Side-chain substitutions in a nanobody against a DUF1871 family protein

The starting design was a 121-residue nanobody (VHH), modeled against a mostly helical surface of a DUF1871 family protein from Pseudomonadota. All structures were computed, and every effect on binding is a prediction drawn from them, not a measurement.

Target sequence: MTTPQVEAVARVLAEWNPLGDAAKKVTDLDGYRVEAADIVFGLKIRGDSVSLEKHVMDVLNQAFELKLDPQSCAGPAKKIAAVLAEKD

Starting nanobody: EVQLVESGGGVVQPGGSLRLSCAASGFTVSSHGMSWVRQAPGKGPEWVSAIAFGTAMTYYADSVKGRFTISRDNSKNTLYLQMNSLRPEDTALYYCAKDFGLKDPSDGDISSQGTLVTVSS

This is the structural model for those sequences.
């Protein structure tokens, strides 16, 4: 489960920290590695059918019942794209 | 030992329904992305549906969207595919797989042997 790609994405998510202070209350958050793994998996499924910022938004909103919009995910999505290209 | 064993296939008329089951052993279904793949006679594998690890987010091929529903029951370590409004073009060998991608459905980590679904008048 924890591949170099997943670790790189998790680092971006942790730095961004979309949960903010609420992150401290999530049992076994594990540095967002679960959400990172789901982002990587879903990219294999969705590919070019969805923008990366919408994909990131979808995963995190479902995981944590957040109300992110695509605009707020654009910065982290750009970083995720960069780290995935680097690990290729 | 990792195994996937599917069941629930059969012959059904157009418009009918079937529910496929895929029981896993040797790993926990909720700890991996899981997929359903089908292969029509004389054709290559076609990815049908997937459910993400962790978030349980679901994905569907356009050809089955609105008709098929993927789910899992963690207490039974089992993946399901509910198929409604079946059409003759859904006729195929259906199997489940661990960690499948859309663009390479044959690249699954582990897959089951398959259960035949035949949709005909």
């Amino acid at each position: 489960m924890t591949t170099p790609q997943v670790e790189a994405v998790a680092r971006v998510l942790a730095e961004w920290n979309p949960l903010g202070d609420a992150a401290k209350k999530v049992t076994d958050l594990d540095g967002y590695r679960v959400e990172a793994a789901d982002i990587v998996f879903g990219l294999k499924i969705r590919g070019d059918s969805v923008s990366l910022e919408k994909h990131v938004m979808d995963v995190l909103n479902q995981a944590f019942e957040l109300k992110l919009d695509p605009q707020s995910c654009a910065g982290p999505a750009k970083k995720i794209a960069a780290v995935l290209a680097e690990k290729d | 030992e990792v195994q996937l064993v599917e069941s629930g296939g059969g012959v059904v008329q157009p418009g009918g329904s079937l529910r496929l089951s895929c029981a896993a052993s040797g790993f926990t279904v909720s700890s991996h992305g899981m997929s359903w793949v089908r292969q029509a006679p004389g054709k290559g594998p076609e990815w049908v549906s997937a459910i993400a690890f962790g978030t349980a987010m679901t994905y569907y091929a356009d050809s089955v969207k609105g008709r098929f529903t993927i789910s899992r029951d963690n207490s039974k370590n089992t993946l399901y595919l509910q198929m409604n409004s079946l059409r003759p073009e859904d006729t195929a060998l259906y199997y489940c797989a661990k960690d499948f991608g859309l663009k390479d459905p044959s690249d699954g980590d582990i897959s089951s042997q398959g259960t035949l679904v035949t949709v005909s008048s």

Numbering runs sequentially along each chain, not by an antibody scheme. Binder Trp47, Ala50, Tyr59 and Leu102 gathered around target Ile45, while binder Ala50 and Ala52 lay against target Phe41. Binder Phe53 covered target Val34 and Ala37, and binder Met57 rested on target Asp58 and Val59. Target Asp38 made hydrogen bonds with binder Thr55 and the backbone of Phe53. Each candidate was made from and compared with the incumbent, the best design to that point.

Relative to the starting design, Thr55→Ile was predicted to bind about the same. Isoleucine gave up the hydrogen bonds to target Asp38 but kept a backbone bond to Gln62 and added packing on Val59 and Gln62. The extra packing may have offset the lost bonds. Threonine was retained.

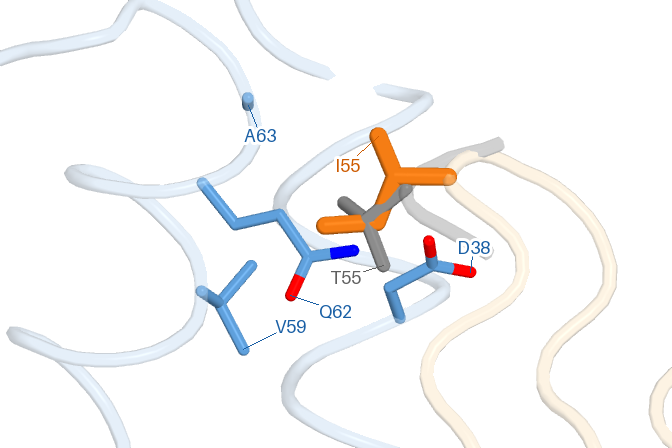
Thr55→Ile beside target Asp38, Val59, Gln62 and Ala63, with the old side chain gray, the new one orange and target residues blue. Each close-up shows one of several predicted models, with close polar atoms joined by dashes; the description keeps to bonds found in a majority of the models.

The predicted affinity conferred by Ala50→Trp/Phe53→Val trailed that of the incumbent, and the candidate could not be placed reliably. Tryptophan may have crowded target Phe41 and Ile45, where alanine had fitted, while valine offered less surface to Val34 and Ala37.

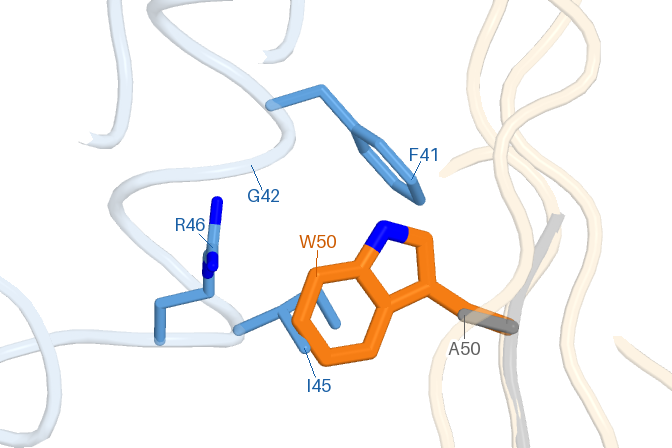
Ala50→Trp laid onto the incumbent's pose, near target Phe41 and Ile45.

Incorporating Met34→Phe/Tyr59→Lys was expected to reduce affinity. Binder Met34 had only grazed target Phe41, whereas Tyr59 had lain across target Gly42, Ile45 and Arg46. No dependable pose emerged, but lysine would replace a broad ring with a positive charge near that arginine, a plausible penalty.

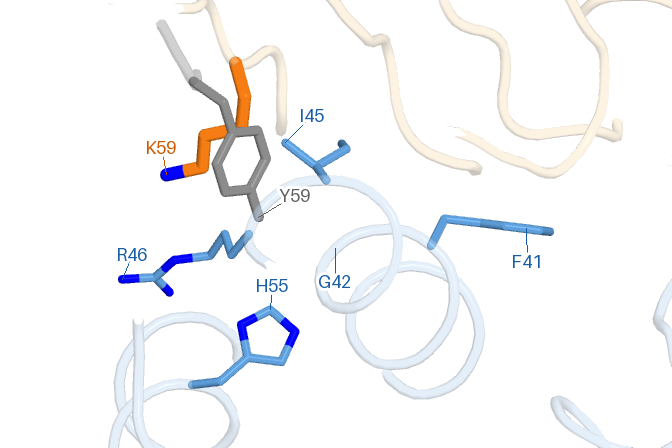
Tyr59→Lys with target Gly42, Ile45 and Arg46.

The modeled complex with the Ala50→Phe/Gly54→Val candidate was less tight than the incumbent's, and its geometry was uncertain. Both substitutions enlarged small residues, one facing target Phe41 and Ile45, the other skirting Val34 and Asp38. Either could have lacked room.

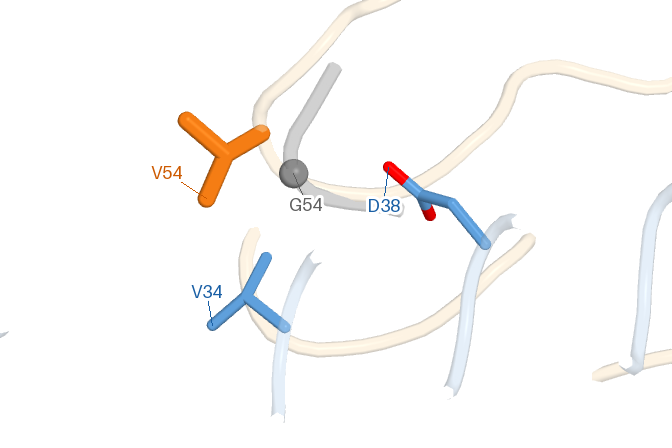
Gly54→Val with target Val34 and Asp38.

Relative to the incumbent, Phe53→Val/Thr55→Asn/Met57→Asp/Leu102→Tyr was predicted to bind worse. All four original residues had touched the target, and their replacements could not be located with confidence. One possible cost was exchanging methionine for a carboxylate beside the target's negatively charged Asp58.

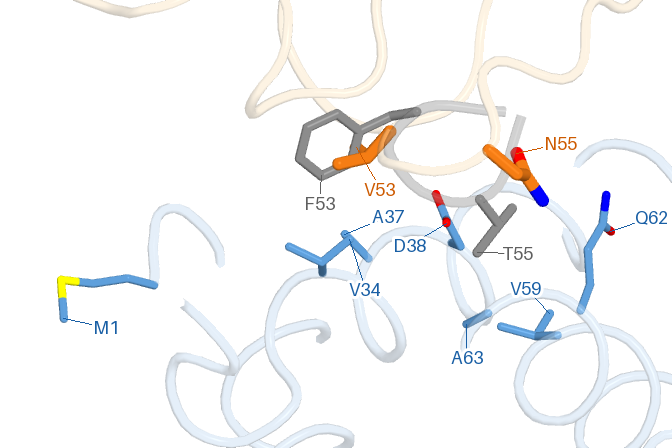
Thr55→Asn and Phe53→Val with target Val34, Ala37, Asp38 and Gln62.

The computed affinity of Ala50→Trp/Gly101→Tyr fell below the incumbent's, with no convincing pose. Binder Gly101 had made no lasting target contact. Enlarging binder Ala50 had again accompanied a loss, suggesting limited space against target Phe41 and Ile45, although that substitution was not tested alone.

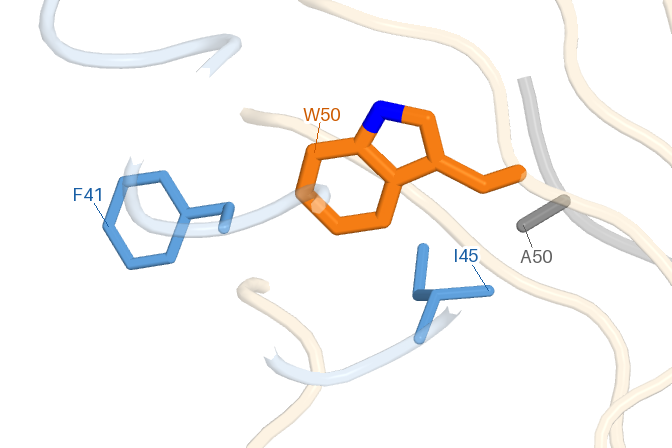
Ala50→Trp with target Phe41 and Ile45.

Incorporating Ile51→Trp/Tyr59→Lys/Leu102→Ile/Lys103→Glu lowered the predicted affinity and left the binding mode unresolved. Binder Ile51 and Lys103 had contributed little direct contact, whereas Tyr59 and Leu102 had both met target Ile45. Disturbed packing there was one possible cause.

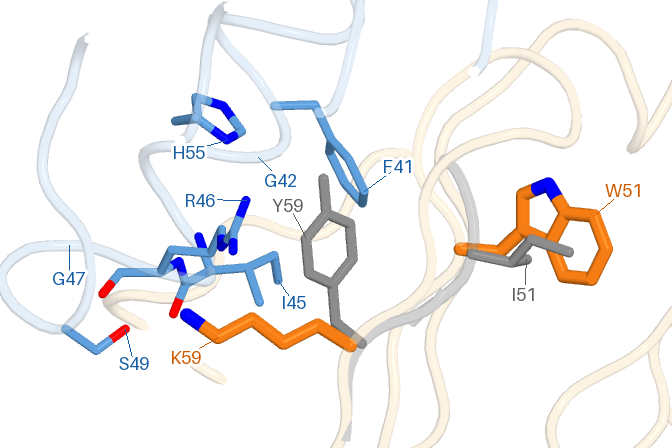
Tyr59→Lys and Ile51→Trp laid onto the incumbent's pose, near target Phe41, Ile45 and Arg46.

The target was predicted to hold the Gly33→Gln/Ser35→Thr/Gly54→Ala/Tyr59→Lys candidate less tightly than the incumbent. Of these binder positions, only Tyr59 had made substantial contact. Losing its ring beside target Ile45 and Arg46 was again suspect, but four substitutions and no trustworthy pose left the cause open.

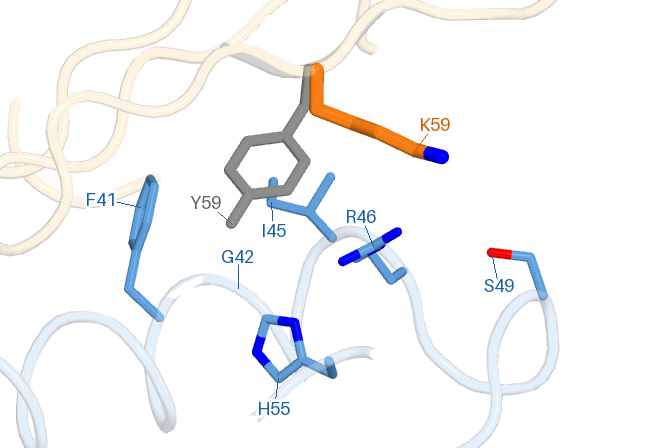
Tyr59→Lys laid onto the incumbent's pose, near target Gly42, Ile45 and Arg46.

Compared with the incumbent, Gly33→Leu/Ile51→Arg/Gly101→Trp/Leu102→Ser was expected to bind worse. Its placement was uncertain. Serine removed a hydrophobic partner for target Ile45, and larger residues at binder positions 33 and 51, previously just brushing target Phe41, may have been hard to accommodate.

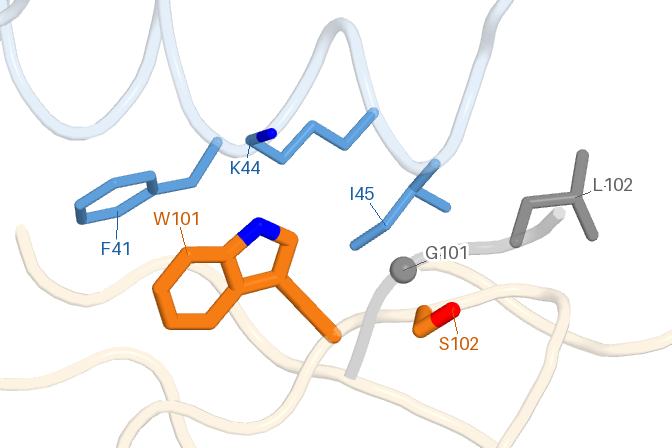
Gly101→Trp and Leu102→Ser with target Phe41, Lys44 and Ile45.

The predicted affinity conferred by Leu102→Pro far exceeded that of the incumbent. Proline lay against target Ile45 just as leucine had, and the new contacts appeared next door. Binder Lys103 now touched target Lys44 and Gly47 and formed a backbone-to-backbone hydrogen bond with Lys44. Proline restricts backbone rotation, so it probably held the loop in a shape suited to this pairing. This candidate became the incumbent.

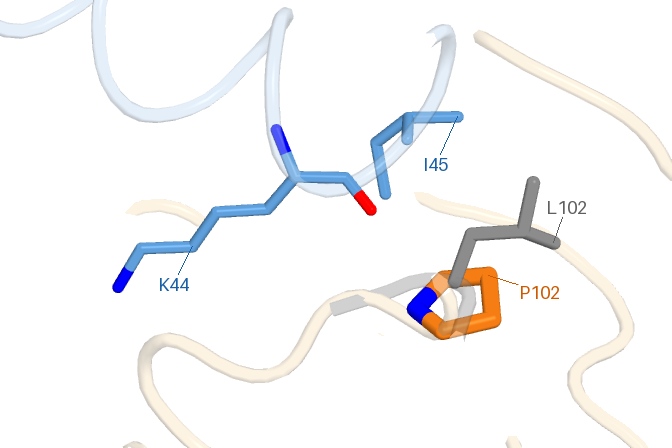
Leu102→Pro with target Lys44 and Ile45.

Incorporating Phe53→Met/Met57→Ile/Asp99→Trp/Lys103→Tyr was predicted to boost affinity, and the pose shifted. Binder Met53 kept the backbone bond to target Asp38 and lay against Ala37 and Phe41. Binder Ile57 retained target Val59 and Gln62 but left Asp58. Binder Trp99 covered target Phe41, Lys44 and Ile45, whereas aspartate had touched Met1.

At binder position 103, tyrosine gave up the pairing with target Lys44, instead hydrogen-bonding to Asp30 and touching Arg33. Binder Pro102 left target Ile45, while binder Ala52 and Tyr59 gained contact with target Phe41. Greater burial of that ring may have outweighed the losses, though no single substitution could be credited. All four were carried forward.

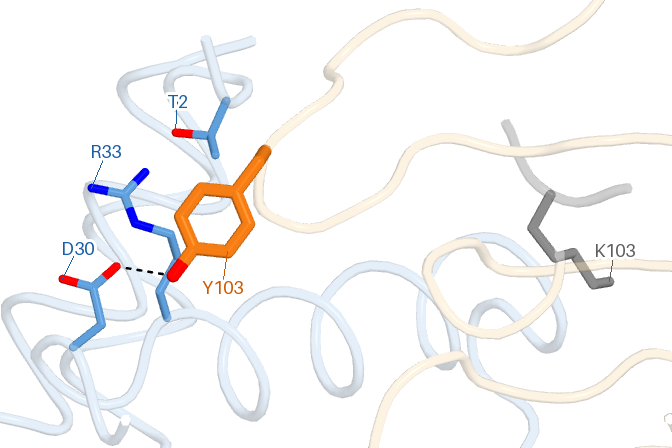
Lys103→Tyr with target Thr2, Asp30 and Arg33, the old binder laid onto the new pose.

The modeled complex with Gly33→Val/Ala50→Phe/Thr55→Ile/Pro102→Ser was far less tight than the incumbent's and had no reliable arrangement. The substitutions added bulk near target Phe41, removed a hydroxyl partner for Asp38, and replaced the proline then resting on target Arg33, Val34 and Ala37. Since Thr55→Ile alone had earlier been about neutral, crowding or a looser loop seemed likelier causes.

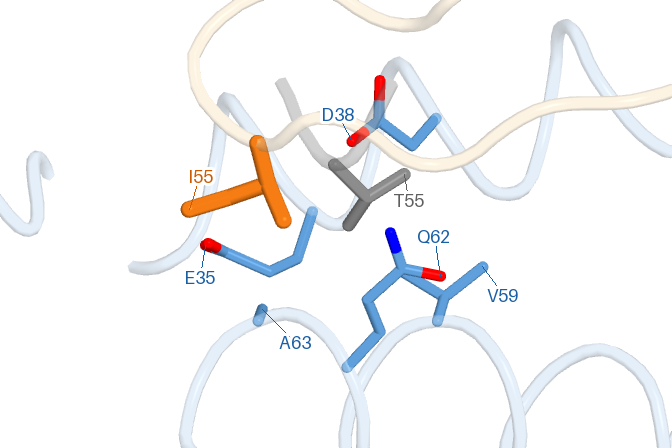
Thr55→Ile with target Asp38, Val59, Gln62 and Ala63.

Relative to the incumbent, Gly54→Thr/Pro102→Ala/Tyr103→Phe/Pro105→Met was predicted to bind far worse. Binder Gly54 had made a backbone hydrogen bond to target Asp38, Tyr103 had bonded to target Asp30, and Pro105 had touched target Thr3. The new contacts could not be established, but losing two prolines may have slackened the loop, and phenylalanine lacks tyrosine's hydrogen-bonding hydroxyl.

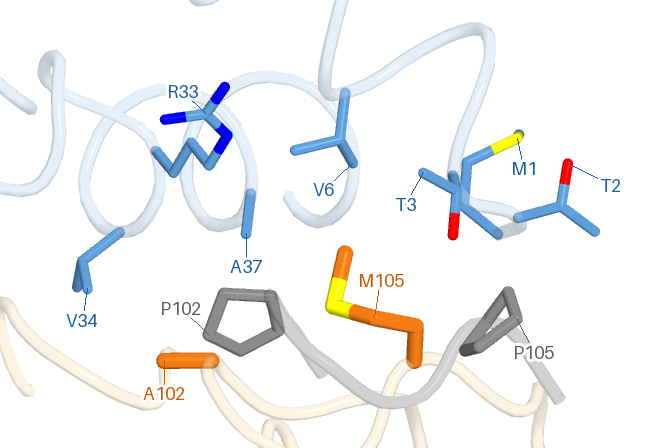
Pro105→Met and Pro102→Ala with target Thr3, Arg33, Val34 and Ala37.

The computed affinity conferred by Trp99→Asp/Asp109→Tyr exceeded the incumbent's. The restored binder Asp99 only grazed target Phe41 and Lys44, giving up tryptophan's packing, and binder position 109 made no steady contact before or after. These local contacts did not explain the gain. The pose shifted, however, returning binder Pro102 to target Ile45 and pairing the backbone of binder Tyr103 with that of target Lys44. This may have more than repaid the packing lost on target Phe41 and Val59. The candidate became the incumbent.

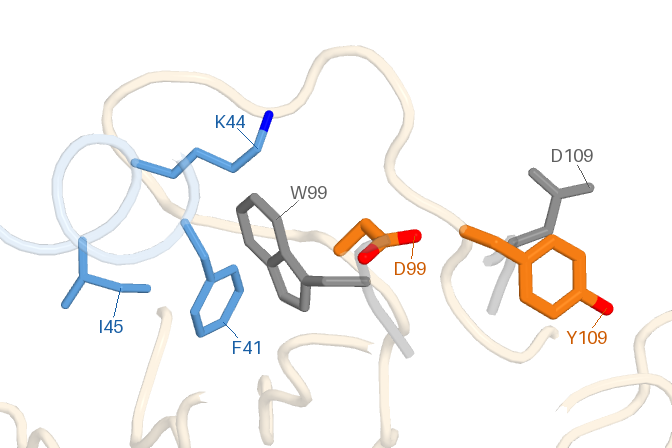
Trp99→Asp and Asp109→Tyr with target Phe41, Lys44 and Ile45.

Incorporating Gly33→Asn was expected to reduce affinity sharply. Asparagine packed against target Phe41, which glycine had scarcely reached, and binder Ile57 gained target Asp58. However, binder Met53 lost target Val34 and Ala37 along with its backbone bond to Asp38. Filling the space beside Phe41 apparently pushed a neighboring loop away from more valuable contacts.

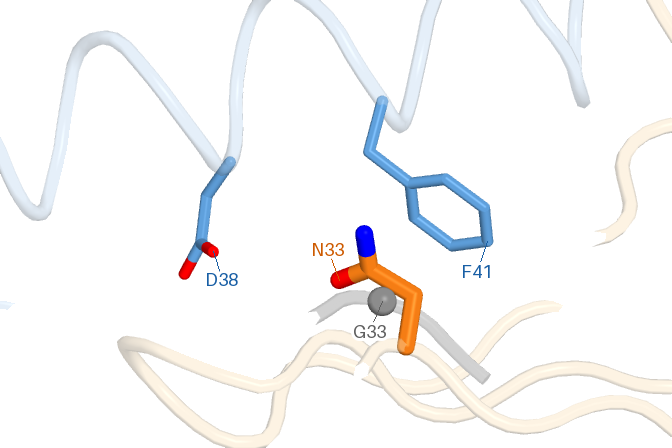
Gly33→Asn with target Asp38 and Phe41.

The complex with the Ser35→Val/Ala52→Lys/Ile57→Glu/Tyr103→Gly candidate was predicted to be far less tight than the incumbent's, and no credible pose was found. Glycine removed a ring from the residue spanning target Lys44 to Gly47. Glutamate brought charge toward target Val59, and lysine, despite its complementary charge, may have been too long for alanine's place against target Asp38. Any of these could have contributed.

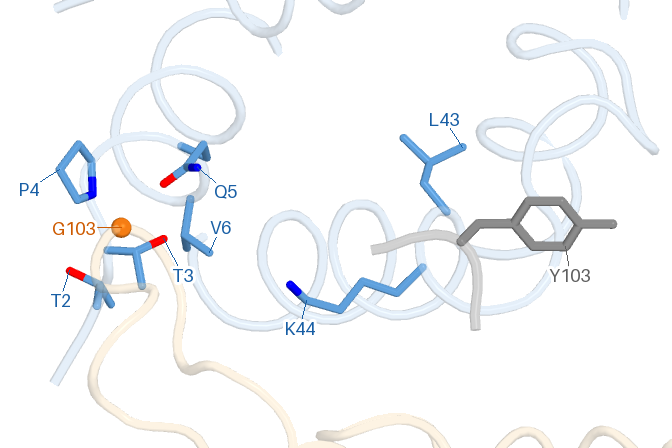
Tyr103→Gly laid onto the incumbent's pose, with target residues including Leu43 and Lys44.

The best design overall was therefore the Trp99→Asp/Asp109→Tyr candidate. It differed from the start by Phe53→Met/Met57→Ile/Leu102→Pro/Lys103→Tyr/Asp109→Tyr and was predicted to bind far better, with a confidently modeled interface.

Final nanobody: EVQLVESGGGVVQPGGSLRLSCAASGFTVSSHGMSWVRQAPGKGPEWVSAIAMGTAITYYADSVKGRFTISRDNSKNTLYLQMNSLRPEDTALYYCAKDFGPYDPSDGYISSQGTLVTVSS

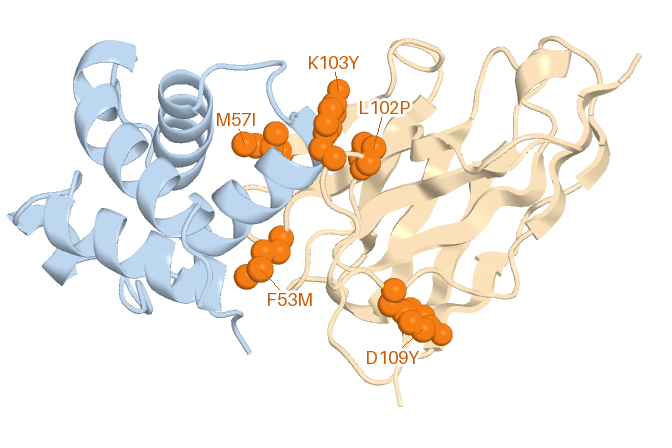
The final complex, with the target pale blue, the binder pale orange and side chains that differ from the start as orange spheres.

The predictions favored a binder that surrounded target Ile45 with nonpolar surface, supplied by Trp47, Ala50, Tyr59, Pro102 and Tyr103, and secured two polar anchors. Target Asp38 took hydrogen bonds from the binder's backbone at positions 53 to 55 and from the Thr55 hydroxyl, although isoleucine was tolerated at 55 in the starting design. Target Lys44 made hydrogen bonds with the backbones of binder Tyr103 and Ser106 and a salt bridge with Asp104. Hydrophobic side chains suited binder position 53, over target Val34 and Ala37, and position 57, over target Val59.

The clearest preferences, each isolated by a single substitution, were for proline over leucine at binder position 102 and glycine over asparagine at 33. Combined substitutions argued more tentatively against bulk at 50, 52 and 54, acidic residues at 57, and lysine at 59. Above all, the predictions favored keeping the binder small where it approached target Phe41 and shaping its loop to meet the backbone of target Lys44.